Engineer: The target is an HTH crp-type domain-containing protein from Actinoplanes.

Target sequence: MTDPHRQIVFAGGSPWAAFSQNEMYKLAGESSTGPLHIRVLFAAMGKMNAFGHAELRVGELARILGTVTDTGEVMACRRDSVSAAIKEAKSRGLIAPESKARCLVLRHHIFQKSTKDRWRCSVHDLD

Starting antibody Fv: VH: QVQLVQSGAEVKKPGSSVKVSCKASGGTFSNYLIHWVRQAPGQGLEWIGRINLNSGVTNYNQKFKGRATITADKSTSTAYMELSSLRSEDTAVYYCARALQLVFQILEYWGQGTLVTVSS VL: QIQLTQSPSSLSASVGDRVTITCSASSSVGWLYWYQQKPGKAPKAWIYNFDQLESGVPSRFSGSGSGTDYTLTISSLQPEDFATYYCQQDDGRVYTFGGGTKVEIK

Computed backbone of the complex, before any changes:
Amino acid sequence: MTDPHRQIVFAGGSPWAAFSQNEMYKLAGESSTGPLHIRVLFAAMGKMNAFGHAELRVGELARILGTVTDTGEVMACRRDSVSAAIKEAKSRGLIAPESKARCLVLRHHIFQKSTKDRWRCSVHDLD
Amino acid sequence: QVQLVQSGAEVKKPGSSVKVSCKASGGTFSNYLIHWVRQAPGQGLEWIGRINLNSGVTNYNQKFKGRATITADKSTSTAYMELSSLRSEDTAVYYCARALQLVFQILEYWGQGTLVTVSS
Amino acid sequence: QIQLTQSPSSLSASVGDRVTITCSASSSVGWLYWYQQKPGKAPKAWIYNFDQLESGVPSRFSGSGSGTDYTLTISSLQPEDFATYYCQQDDGRVYTFGGGTKVEIK
């Protein structure tokens, strides 16, 4: 067997569907998508690598979850609100417990990507 | 389907004003902003400013403050850009443009452009 | 106000070449976008949020960079890629465009 990330397989041969990562990322930046913890999930789906790690730039998640004023100014989401959204997403089982603002982690038994990636992320220890 | 339809080409004398319209239609947006961008012949893109079609609130490129006036008619979903004290270097194609997305405000929809020629 | 400097201003390349365009900001940007423009046409949104491809953009295009230095790369240039490419920043208040990079066939 070559790299396990080349073929998507769920337990018992369960059926699956595919979604565009680019479109999931776009939805994360829309308030109409849902509450902040749902938008956190969409950001993770849009950026995950084959290991399920969605590494984000400094301040990126806060900006994605932000608000826009009448003048078009984008205001980043407050740090405590970002932290609360991550905590809520973890508590609902949407993202893995080791998730952080700089790297959201999706569970392999729910989310898989067929690409070949060499590195998990720069935030979590390599194991 | 999202459309931005602009008014037709204009030929103007130096010192006069021009008013270009942009009618927005179609689609469902969380983003009400209409942007104005111009491009002189053979030159790059230049952002003039934007207006919120719902509230009428504007923001301008500092370069154009005092000469550009952006307005909106909410009832017709139409934005207007007026440029006064025209000079030959104002000869350009004037575009209106719109982002679909709230946070990622890349300009995905563009009007057809309005050529404004300023000549004696 | 943030200034964007694109380089080169123009380049000539052959089909199949790897092409890299740079965009340098005078200070940190909020968001960085790329547009493709063909002669006589309005610009097309191409890459949003530094490195996210717009719908329909071929995978040979990529965006990269951080801080003040950004690149657009075409891994294997195709005939339909001859165009002018613009970077644009959104600092949350003001839009600024780079001067553009014209990609021409050799």

Analyst: Every structure and effect described here is a computational prediction, not a measurement.

Engineer: Numbering each chain sequentially, what do heavy S30->W in CDR-H1 and light L53->Q in CDR-L2 do?

Analyst: They are predicted to destabilize the complex severely. Heavy S30 hydrogen-bonds to target E30, and the light L53 backbone to target N22. Tryptophan may be too bulky for the serine's place, but the mutant has no reliable modelled arrangement to show this. The starting sequence remains the working design.

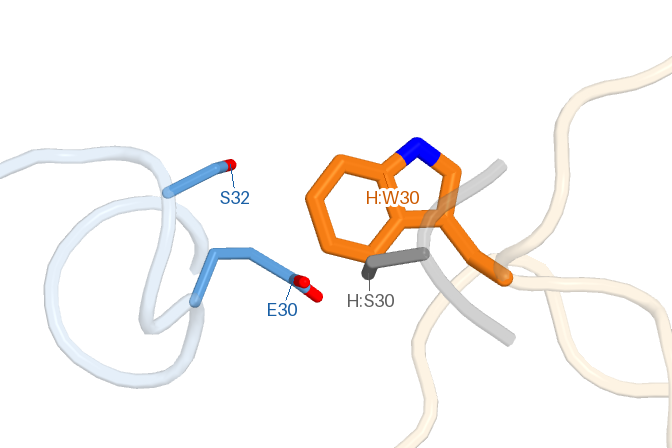
Heavy S30->W near target E30 and S32, with the old side chain gray, the new one orange and target residues blue. Dashes in these pictures mark polar contacts in a single prediction; the text counts only contacts that most of the models share.

Engineer: What about heavy V57->A in CDR-H2 with heavy V103->W in CDR-H3?

Analyst: This pair is predicted to stabilize the complex and enters the working design. Heavy W103 keeps valine's contacts with target G29 and I64, adds Y25, K26 and E30, and hydrogen-bonds to the K26 backbone. Heavy A57 retains target D70 but loses T71. The indole's broader coverage plausibly outweighs losses elsewhere, though neither replacement is tested alone.

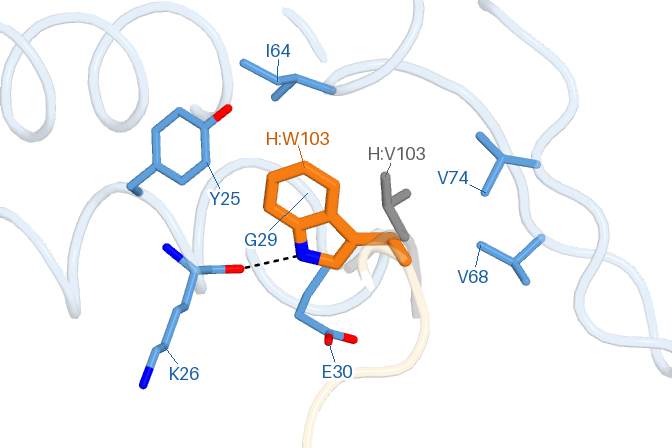
Heavy V103->W among target Y25, K26, G29, E30 and I64.

Engineer: And heavy R50->H and T58->I in CDR-H2, with light framework Y48->K?

Analyst: A large destabilization is predicted. Heavy R50 hydrogen-bonds to the target T71 backbone, heavy T58 only grazes that residue, and light Y48 hydrogen-bonds to target N22. Histidine may lack arginine's reach, but the mutant cannot be placed with confidence.

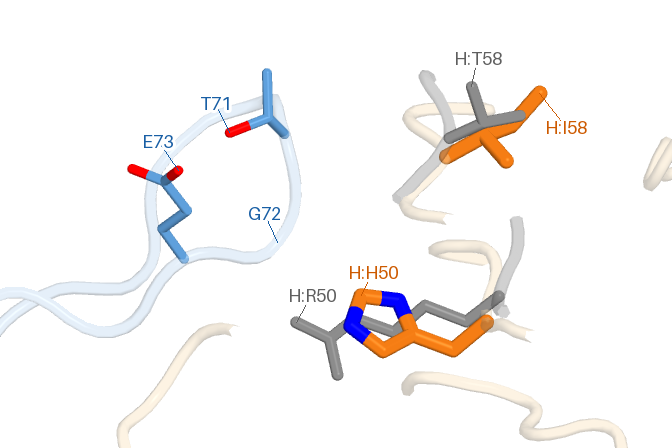
Heavy R50->H and T58->I beside target T71, G72 and E73.

Engineer: How does heavy L33->S in CDR-H1 fare alone?

Analyst: It is predicted to destabilize the complex greatly. Leucine only brushes target D70, T71 and G72, and serine makes no consistent contact. However, heavy R50 and N52 lose their hydrogen bonds to that stretch of backbone, suggesting that leucine holds its neighbours in position.

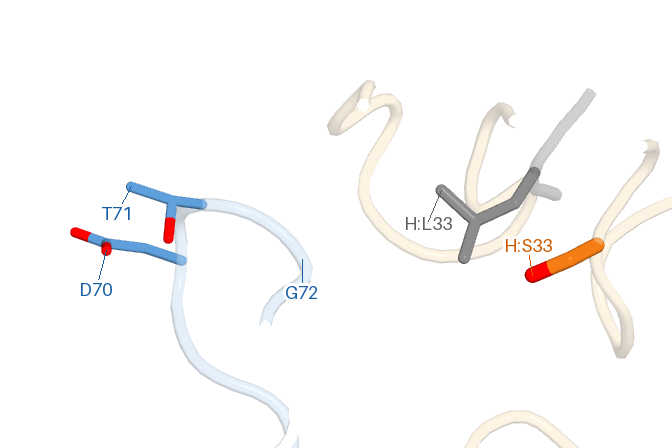
Heavy L33->S near target D70, T71 and G72.

Engineer: What happens with light G30->D in CDR-L1?

Analyst: The complex is predicted to be more stable, so the replacement is kept. Aspartate preserves glycine's backbone hydrogen bond to target R63 and also rests against that arginine, whose positive charge probably suits it. Elsewhere, heavy N52 and S55 gain hydrogen bonds to target D70.

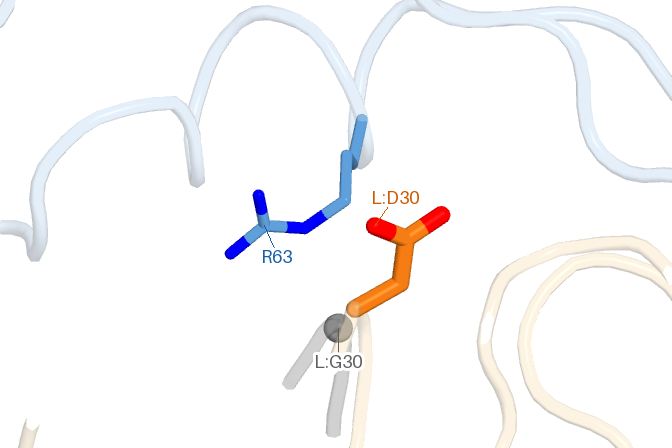
Light G30->D beside target R63.

Engineer: Suppose CDR-H3 takes heavy L102->Q and W103->V.

Analyst: Predicted stability is essentially unchanged, and the working design stays. Heavy L102 lies against target V68, whereas glutamine forms hydrogen bonds with target E30 and S31. Valine gives up tryptophan's contacts with target Y25 and K26 but reaches G66 and V74. The recently gained bonds to target D70 disappear, so gains and losses seem to cancel.

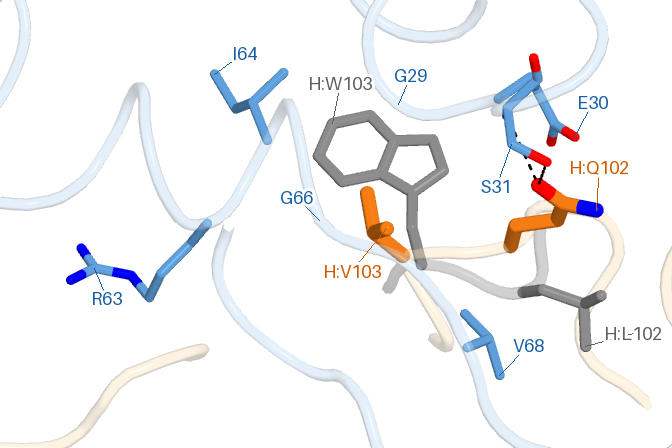
Heavy W103->V and L102->Q near target G29, E30, S31, I64 and V68.

Engineer: What of heavy Y32->R, N52->R and L102->V, one in each heavy CDR?

Analyst: Together they are predicted to destabilize the complex sharply. Heavy Y32 has no lasting target contact, heavy N52 hydrogen-bonds to target D70, and heavy L102 touches target V68. Arginine might crowd the asparagine's site despite the attractive charge, but there is no dependable mutant structure for assigning blame.

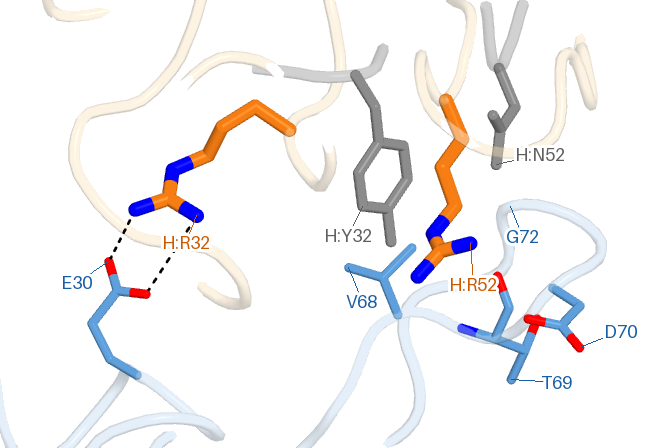
Heavy N52->R and Y32->R with target E30, V68 and D70.

Engineer: And heavy Y32->N combined with heavy L102->Q and W103->V?

Analyst: This mutant is predicted to stabilize the complex and becomes the working design. Heavy Q102 again trades target V68 for hydrogen bonds with E30 and S31, while heavy V103 meets target G29, I64 and V74. Heavy F104 gains contact with target Y25 and I64, and heavy S30 bonds to target E30. Since the CDR-H3 pair alone is neutral, heavy Y32->N makes the difference in this setting. Neither residue there contacts the target steadily, so the effect is presumably indirect.

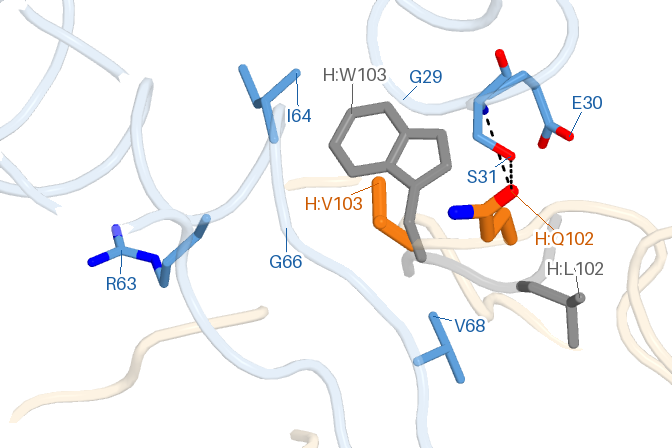
Heavy W103->V and L102->Q with target G29, E30, S31 and I64.

Engineer: How about heavy R50->T with light F50->Q in CDR-L2 and light G92->R in CDR-L3?

Analyst: The prediction is a far less stable complex. Threonine loses arginine's hydrogen bond to the target T71 backbone, and glutamine only skims target R57, where phenylalanine lies against it. Light R92 finds no steady partner where glycine grazes target G72 and E73. Light D51 also loses its salt bridge to target K47, so several losses may contribute.

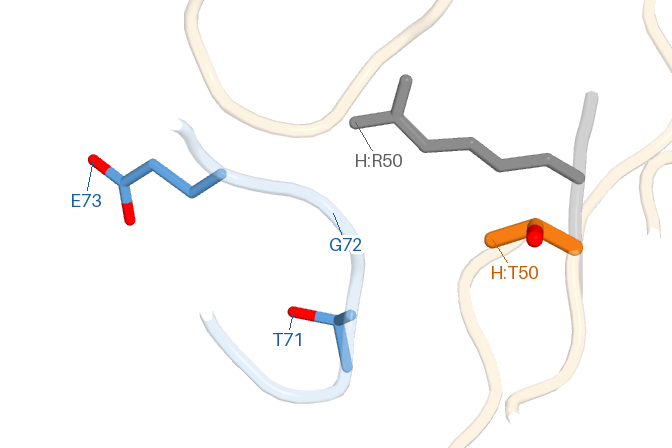
Heavy R50->T beside target T71, G72 and E73.

Engineer: What follows from light W31->D in CDR-L1, plus light L53->T and S55->N in CDR-L2?

Analyst: They are predicted to destabilize the complex. Tryptophan covers target R63 and V74, while aspartate hardly reaches R63. Light T53 keeps the backbone bond to target N22, and light N55 adds hydrogen bonds to target N22 and E23. These apparently cannot make up for the missing ring.

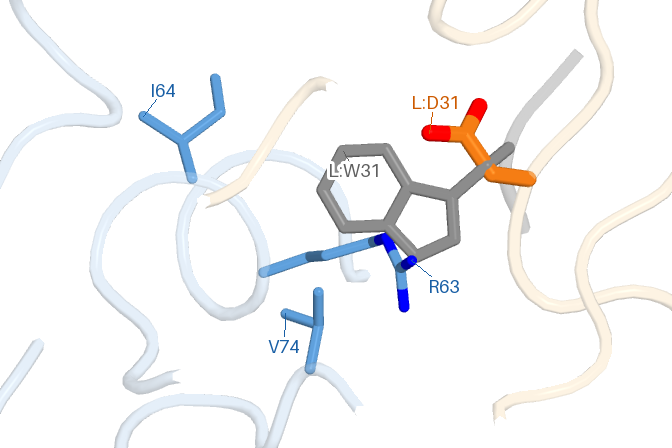
Light W31->D near target R63, I64 and V74.

Engineer: And heavy Q101->Y in CDR-H3 with light W31->F?

Analyst: The predicted effect is neutral, so neither is carried forward. Tyrosine keeps glutamine's contact with target K26 and adds E30, while phenylalanine holds target V74 but loses R63. The two may offset each other.

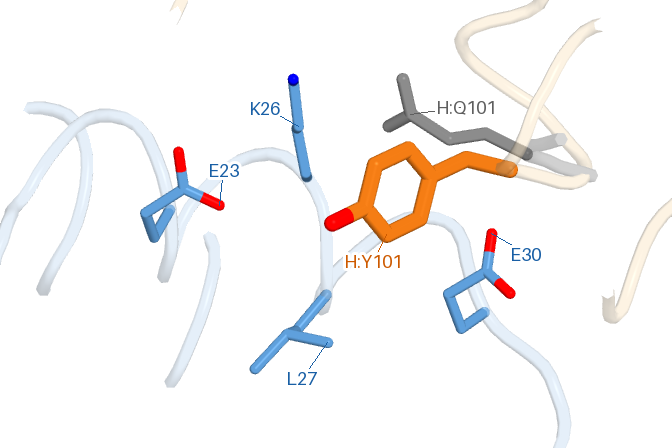
Heavy Q101->Y near target K26 and E30.

Engineer: What if heavy Q101->Y comes with light D30->N and F50->D?

Analyst: That combination is predicted to destabilize the complex strongly. Heavy Y101 adds contacts with target E23 and E30. Light N30 loses the salt bridge that aspartate now makes with target R63, and light D50 exchanges aromatic packing on target R57 for a salt bridge. Since the previous mutant tolerates the tyrosine, the light replacements are the likelier cause.

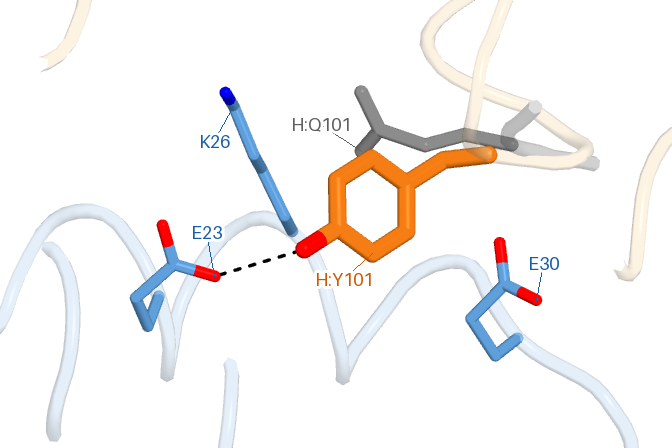
Heavy Q101->Y with target E23, K26 and E30.

Engineer: What do heavy A57->V, light W31->Y and, in CDR-L2, light N49->Y give?

Analyst: Predicted stability falls steeply. Heavy V57 touches target T71 instead of D70, and light Y31 retains target R63 and V74. Light Y49 loses asparagine's hydrogen bond to target Y25, although it rests against Y25 and E60. That bond may matter, but the contacts do not fully explain so large a drop.

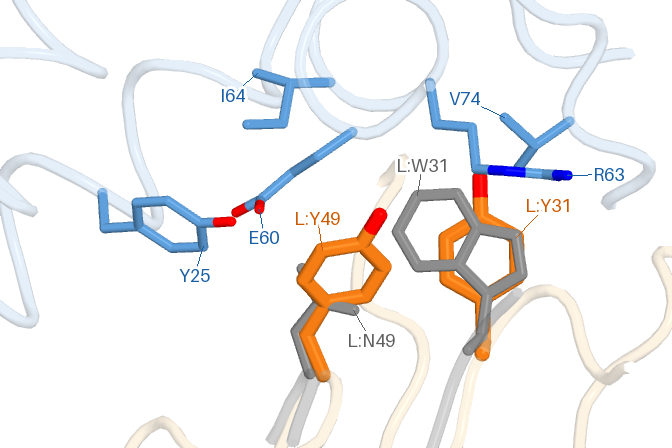
Light N49->Y and W31->Y among target Y25, E60, R63 and V74.

Engineer: What does heavy L33->S do in the current working design?

Analyst: It is again predicted to destabilize the complex, though less drastically. Leucine sits against target G72, whereas serine makes only glancing contact with T71 and G72. Heavy E108 also loses its salt bridge to target K26. Both backgrounds suggest that leucine's bulk supports other contacts.

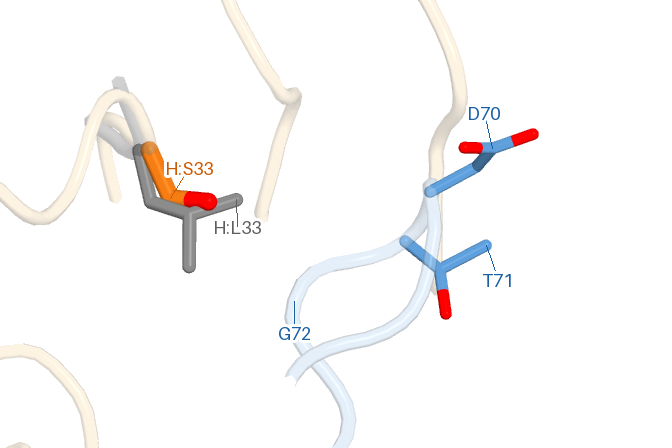
Heavy L33->S beside target D70, T71 and G72.

Engineer: And heavy E108->D in CDR-H3?

Analyst: This replacement is predicted to destabilize the complex. Glutamate forms a salt bridge with target K26, while aspartate has no stable contact, probably because it is one methylene shorter. Heavy Q101 also leaves target K26, and heavy S30 and Q102 lose hydrogen bonds to target E30.

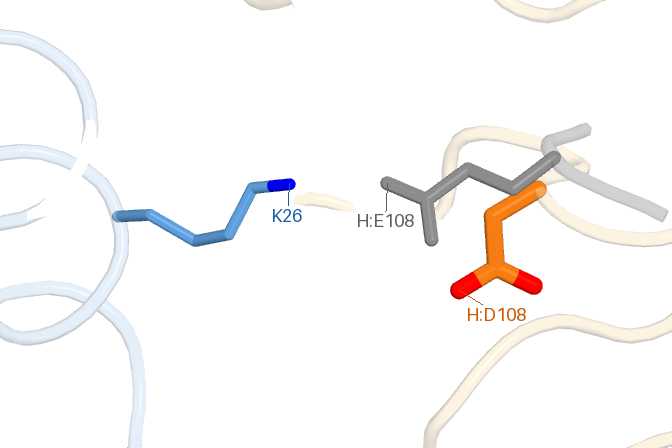
Heavy E108->D near target K26.

Engineer: Which design ranks highest overall?

Analyst: The one carrying heavy Y32->N, V57->A and L102->Q with light G30->D, with heavy position 103 back at valine. Its complex is predicted to be far more stable than the starting one, and its interface is modelled with confidence.

Its sequence is: VH: QVQLVQSGAEVKKPGSSVKVSCKASGGTFSNNLIHWVRQAPGQGLEWIGRINLNSGATNYNQKFKGRATITADKSTSTAYMELSSLRSEDTAVYYCARALQQVFQILEYWGQGTLVTVSS VL: QIQLTQSPSSLSASVGDRVTITCSASSSVDWLYWYQQKPGKAPKAWIYNFDQLESGVPSRFSGSGSGTDYTLTISSLQPEDFATYYCQQDDGRVYTFGGGTKVEIK

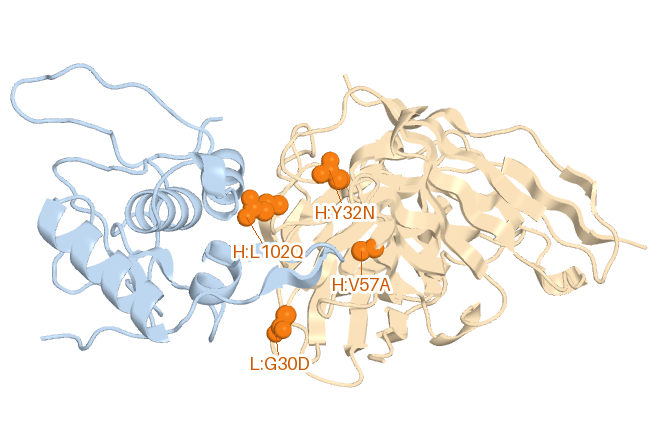
The whole final complex, with the target pale blue, the binder pale orange and side chains that differ from the start as orange spheres.

Engineer: So what does this target want from a binder?

Analyst: The predictions favor acidic side chains that reach its basic residues: heavy E108 and light E54 at target K26, light D30 at target R63, and light D51 at target K47 and R57. They favor aromatic rings alongside, with light W31 and F50 against the arginines, and heavy F104 and light Y48 against target Y25 and K26.

Target D70 to G72 is held by backbone hydrogen bonds from heavy R50, N52 and Q105, apparently supported by hydrophobic heavy L33. Polar heavy S30 and Q102 suit target E30 and S31, with the glutamine favored in company with heavy N32. Heavy position 103 accommodates valine or tryptophan, depending on its neighbours.

The clearest things to avoid are serine at heavy 33 and aspartate at heavy 108. Combined mutants also argue, less directly, against shortening heavy R50, putting bulky residues at heavy 30, heavy 52 or light 49, and trading the light chain's aromatic contacts for charges.